# Design review: a minibinder against a Sphingobium nuclear transport factor 2 family protein

The target was a nuclear transport factor 2 family protein from Sphingobium.

Target sequence: MNSESSLQEMIDERLITKVLSRYWRGVDRCDVDLIMSAFHSDAIDHHAGHDRLAHDFAKAAVERMPLVAPGGTQHHVTNISIEVDGDTAWCEAYYHAIHNAGAQLNQMFGRYVHRFERREGEWKIAERWAVLDFTHTGPRTPFGSENNPATLRGQADKTDISYQRFS

Starting binder sequence: MSVAKRAKKLLKLMFGDEENHDIESAKEQIKELKENSGFLSDEDVNVLLDFLEFLDDTGIFDSDDDDDDDDFDEDDLFHIIAIFSFLVV

All structures and binding outcomes described here were predicted computationally, and none was measured in an experiment.

## 1. Arg6→Glu

Arg6, in the binder's first helix, hydrogen-bonded to the backbone of target Leu67 and Ala101 and lay against Leu67 and Pro70. Glutamate was predicted to impair binding severely, and the binder could no longer be placed reliably. Arginine can donate hydrogen bonds to backbone carbonyls, which a shorter, negative side chain probably repelled. The starting sequence remained the working design.

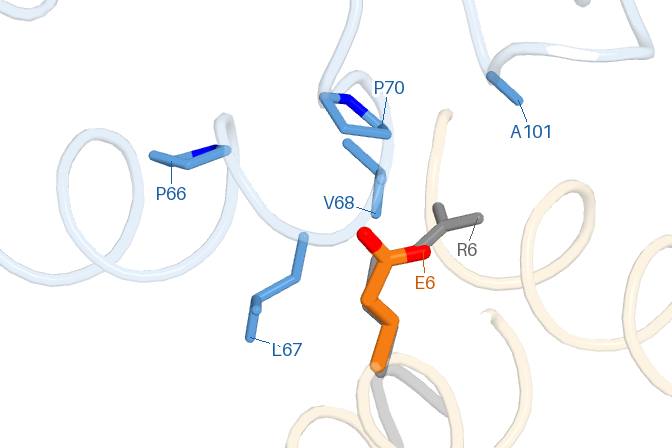
Arg6→Glu, with the old side chain in gray, the new one in orange, and target residues including Leu67, Pro70 and Ala101 in blue. Each close-up shows one of several predicted models, with close polar atoms joined by dashes; a bond that most other predictions lack is treated as absent in the text.

## 2. Phe86→Ile

In the binder's fourth helix, Phe86 touched target Ala48, Met108 and Leu132, and its backbone bonded to His47. The modelled interaction got stronger with isoleucine, and this variant became the working design.

Ile86 met target Thr135, and the bond to His47 passed to the backbone of binder Val89, which lost its bond to target Tyr23. Binder Met14 and Leu33 drew away from target His50. The smaller side chain may have let the end of the helix settle more comfortably.

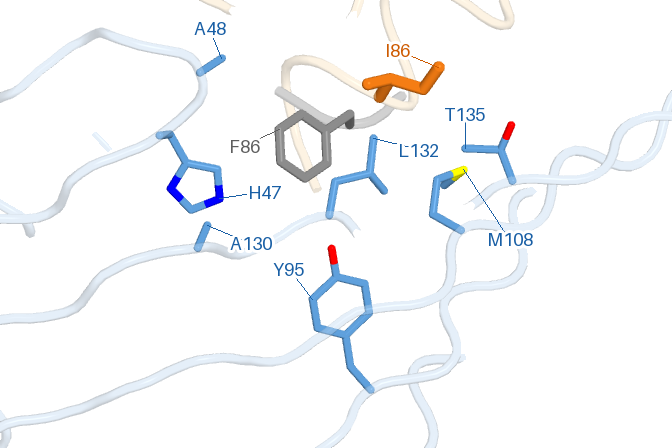
Phe86→Ile among target residues including His47, Met108, Leu132 and Thr135.

## 3. Lys9→Met/Ser85→Leu

Binder Lys9 rested on target Leu67, while Ser85 hydrogen-bonded to target His99 and touched Met108. The pair was computed to be highly unfavorable and was dropped.

Met9 still met Leu67. Leu85 reached target Val68 and Asn106 but lost the His99 bond, and elsewhere the binder loosened against target Arg64 and Ala101. Putting bulk in a small polar site plausibly displaced the binder, although neither mutation was tested alone.

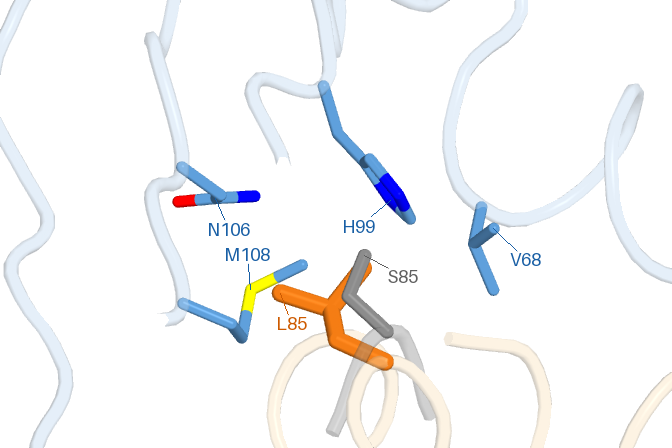
Ser85→Leu with target Val68, His99, Asn106 and Met108.

## 4. Arg6→Lys/Phe78→Tyr/Leu87→Arg

Binder Arg6 bonded to the target backbone, Phe78 covered target Ala101, Ala103 and Gln104, and Leu87 only grazed target His47 and Ala48. Together the mutations were predicted to destabilize the complex greatly, so the working design stood. No dependable arrangement emerged. Lysine may have kept arginine's charge without its hydrogen-bonding geometry, but the other mutations could also have been responsible.

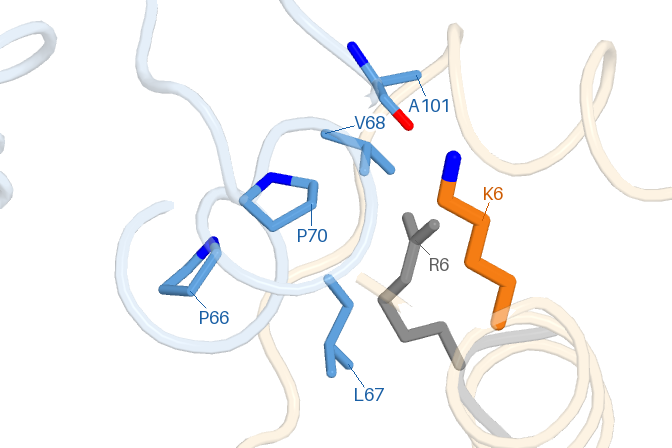
Arg6→Lys laid onto the earlier design's pose, near target Leu67, Pro70 and Ala101.

## 5. Asp76→Lys

Asp76, in the binder's fourth helix, had no lasting contact with the target. Reversing its charge left predicted binding essentially unchanged, and aspartate was retained. Lysine found no steady partner either, suggesting that this position lay outside the interface.

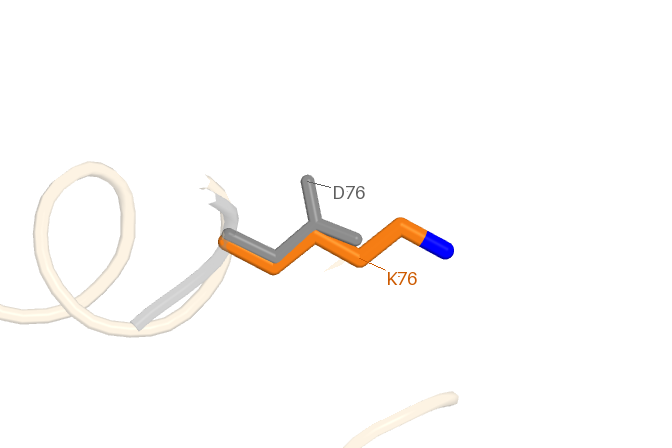
Asp76→Lys, with no target residue close enough to be drawn.

## 6. Lys9→Arg

Binder Lys9 leaned on target Leu67 from the first helix. With arginine the modelled interaction was about as strong as before, and the mutation was not adopted. Arg9 made the same contact, probably because both side chains offer leucine a similar hydrocarbon stem.

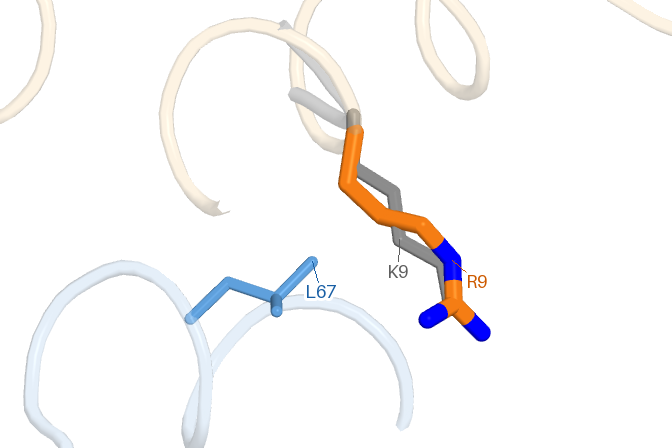
Lys9→Arg beside target Leu67.

## 7. Leu33→Tyr/Val88→Ile/Val89→Thr

Leu33, in the binder's second helix, only brushed target His50, and Val88 lay against target Arg64 and Met65. The binder's terminal Val89 touched target Tyr95 and Met108 while bonding through its backbone to His47 and Tyr112. The combination was predicted to improve binding and was carried forward.

Tyr33 hydrogen-bonded to the backbone of target Ala48 and settled against His50. Ile88 extended to target Val68, and Thr89 kept valine's contacts while adding a bond to target His99. Binder Met14 regained target His50, and binder Ile86 met target Met108. The new hydroxyls and fuller packing could all have helped, but their shares could not be separated.

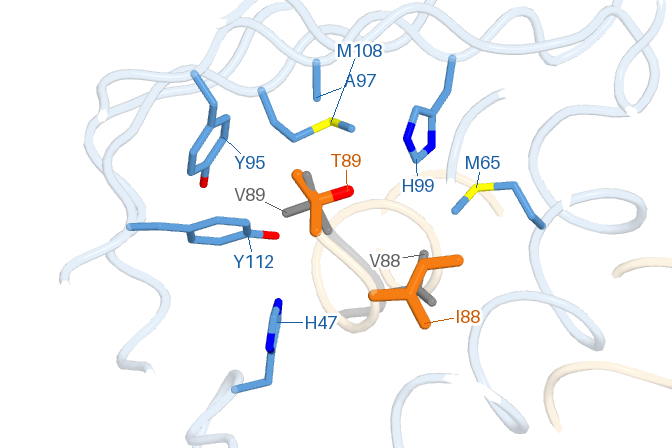
Val89→Thr and Val88→Ile with target residues including Met65, Tyr95, His99 and Met108.

## 8. Arg6→Ser/Lys9→Trp/Ile86→Asn

Binder Arg6 and Lys9 both engaged target Leu67, and Ile86 sat against target Met108 and Thr135. The modelled interaction became far weaker, and the variant was discarded. Its position on the target was too uncertain to assign contacts. Serine was probably too short to replace arginine's backbone bonds, though tryptophan's bulk or asparagine's polarity may also have mattered.

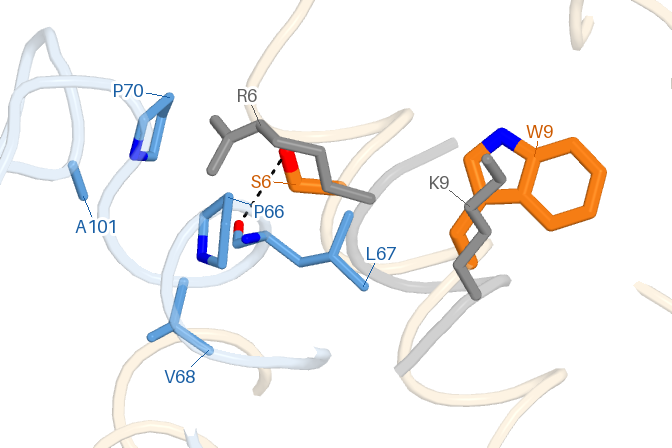
Arg6→Ser and Lys9→Trp near target Leu67, Pro70 and Ala101.

## 9. Arg6→Tyr/Ser37→Pro/Phe84→Met

Binder Arg6 bridged target Leu67 and Ala101, whereas Ser37 merely skimmed target Ala48 and Gly49, as Phe84 did target Val68. A large destabilization of the complex was predicted, and none of the mutations was kept. The binder had no credible placement. Loss of arginine was again a likely cause, but proline could also have distorted the second helix.

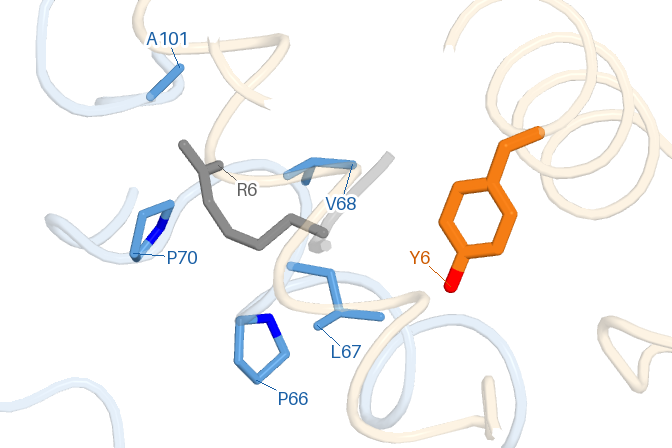
Arg6→Tyr superimposed on the earlier design's pose, with target Leu67, Pro70 and Ala101.

## 10. Met1→Ile/Leu10→Tyr/Leu13→Ile

Binder Met1 touched target Leu67, and Leu10 nestled among target Arg64, Leu67 and Val68. Binder Leu13 met target Glu63 and Arg64, with a backbone bond to the latter. This set was computed to be strongly unfavorable, leaving the working design as it was.

No reliable interface was modelled. Tyrosine may have been too large for the Leu10 site, and the branched isoleucine at position 13 may have suited the helix less well, but there were no contacts to support either explanation.

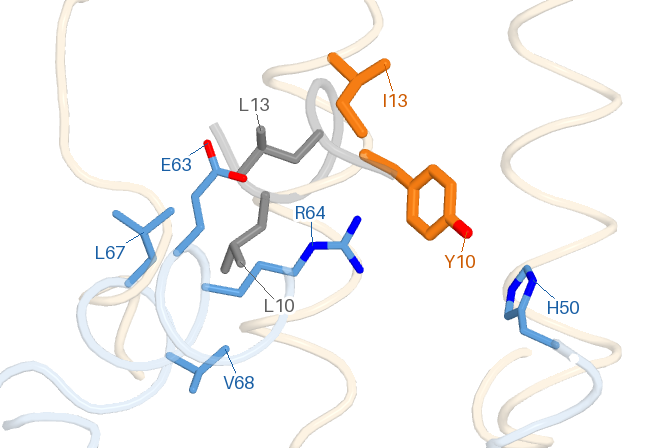
Leu10→Tyr and Leu13→Ile laid onto the earlier design's pose, facing target Glu63, Arg64, Leu67 and Val68.

## 11. Leu10→Val/Phe78→Ser/Ile86→Glu

These hydrophobic binder residues covered separate target patches: Leu10 at Arg64, Leu67 and Val68, Phe78 around Ala103, and Ile86 at Met108 and Thr135. Replacing them was predicted to impair binding, and the variant was set aside.

Val10 no longer reached Arg64, Ser78 traded packing for hydrogen bonds to target Gln104, and Glu86 lay against target Met108, Leu132 and Thr135. Binder Met14 shifted from target His50 to Arg64. Reduced packing and a charge on a largely nonpolar patch were plausible costs.

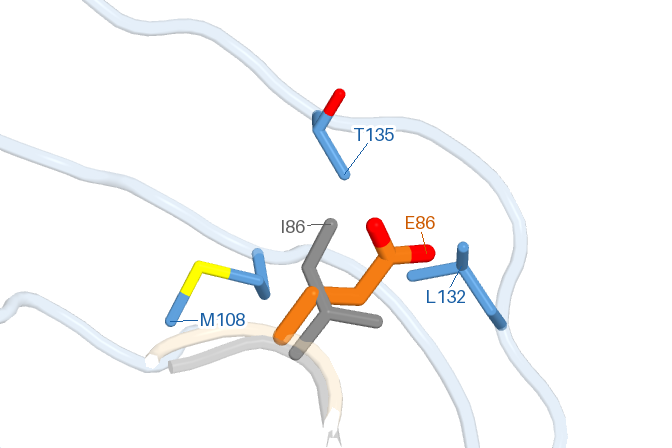
Ile86→Glu against target Met108, Leu132 and Thr135.

## 12. Phe78→Met/Phe84→Leu

Binder Phe78 spanned target Ala101, Ala103 and Gln104, while Phe84 scarcely reached target Val68. The modelled interaction got much weaker, so both phenylalanines stayed.

Met78 held only Gln104, adding a backbone bond, and Leu84 remained marginal. Elsewhere, binder Arg6 lost its bond to target Ala101, Leu13 its packing against target Arg64, and Met14 its contact with target His50, while new contacts such as binder Phe39 on target Leu132 appeared. Such scattered shifts suggested that Phe84 might have supported the binder's own fold.

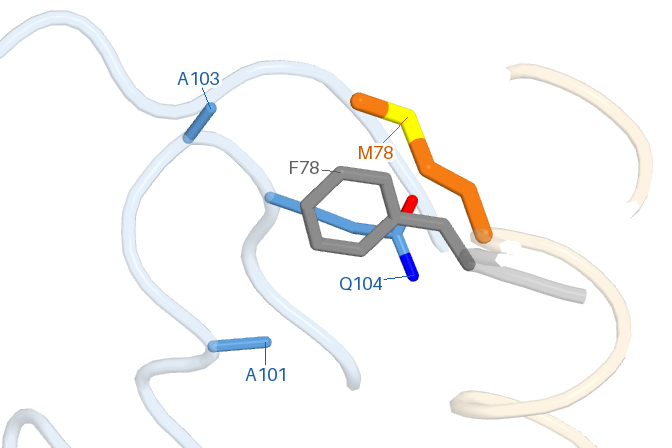
Phe78→Met with target Ala101, Ala103 and Gln104.

## 13. Phe78→Asn

This variant replaced only binder Phe78, the ring over target Ala101, Ala103 and Gln104. It was computed to be roughly neutral and was not carried forward.

Asn78 touched just Gln104, binder Arg6 lost its Ala101 bond, and binder Tyr33 gained packing against target Ala48. Neither the ring nor that bond therefore seemed essential, so their loss alone was unlikely to explain the preceding result.

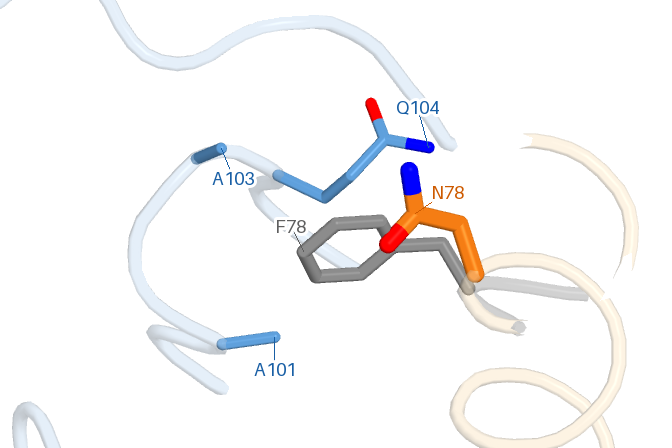
Phe78→Asn with target Ala101, Ala103 and Gln104.

## 14. Met14→Glu/Ala82→Arg

Binder Met14 lay against target His50, and Ala82, in the fourth helix, hardly reached target Asn106. The mutations were predicted to stabilize the complex, and both entered the working design.

Glu14 formed a hydrogen bond to His50 and a salt bridge with target Arg64. Arg82 bonded to target Gln104 and stretched along Asn106 and Thr137. Binder Ile86 moved from target Met108 to Leu132, and binder Ile88 gained target Ala61. Both new side chains appeared to complement polar target groups, though either could have supplied most of the benefit.

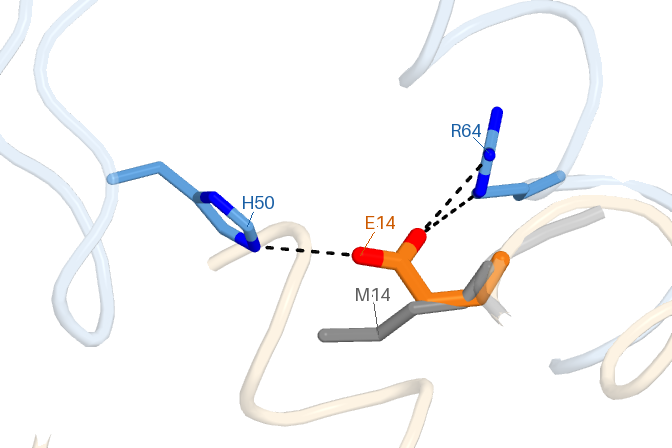
Met14→Glu with target His50 and Arg64.

## 15. Asp71→Glu

Asp71 sat in a binder loop without a regular target partner. Lengthening it made no appreciable difference to predicted binding, and the working design was kept. Glu71 likewise made no persistent contact, which probably explained the result.

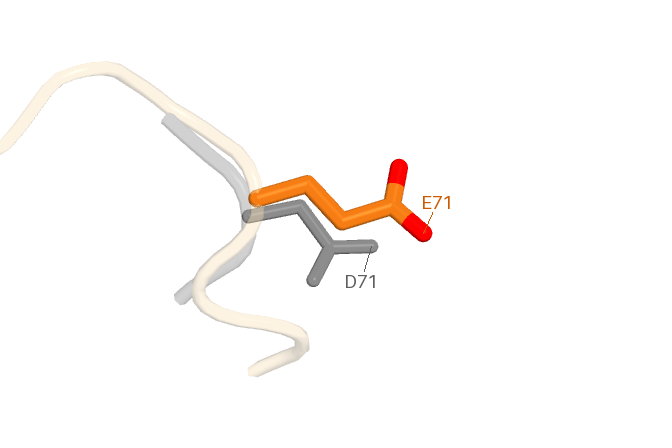
Asp71→Glu, with no target residue near enough to show.

## The final design and what the predictions favored

The best design was variant 14, whose predicted binding was far better than that of the starting sequence, with a confidently modelled interface. It carried Met14→Glu/Leu33→Tyr/Ala82→Arg/Phe86→Ile/Val88→Ile/Val89→Thr.

Final binder sequence: MSVAKRAKKLLKLEFGDEENHDIESAKEQIKEYKENSGFLSDEDVNVLLDFLEFLDDTGIFDSDDDDDDDDFDEDDLFHIIRIFSILIT

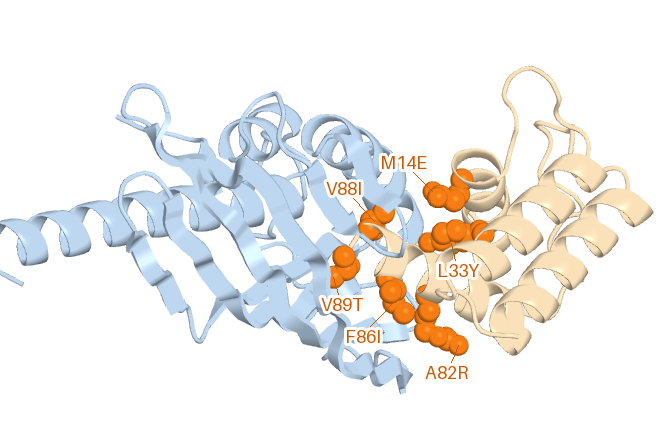
The whole final complex, with the target in pale blue, the binder in pale orange and side chains that differ from the start as orange spheres.

In the binder's first helix, the predictions favored arginine at position 6, bonded to the backbone of target Leu67, and leucines at 10 and 13 against the target helix bearing Arg64. At the other end of the chain, they preferred isoleucine to phenylalanine at 86, the only gain traced to a single mutation.

Other preferences rested on combined mutations. They included isoleucine at binder position 88 against target Met65, and small hydroxyl side chains at 85 and 89 near target His99, although only Ser85 retained that bond in the final model. Polar target groups were matched by glutamate at binder position 14 for His50 and Arg64, tyrosine at 33 for the Ala48 backbone, and arginine at 82 for Gln104.

Binder positions 9, 71, 76 and 78 tolerated the single mutations tried, without predicted benefit. The predictions argued most clearly against replacing Arg6, since every variant lacking it lost a reliable placement. More tentatively, they disfavored bulk at 85, a much larger or a smaller residue at 10, polar or charged side chains at 86, and replacing Phe84.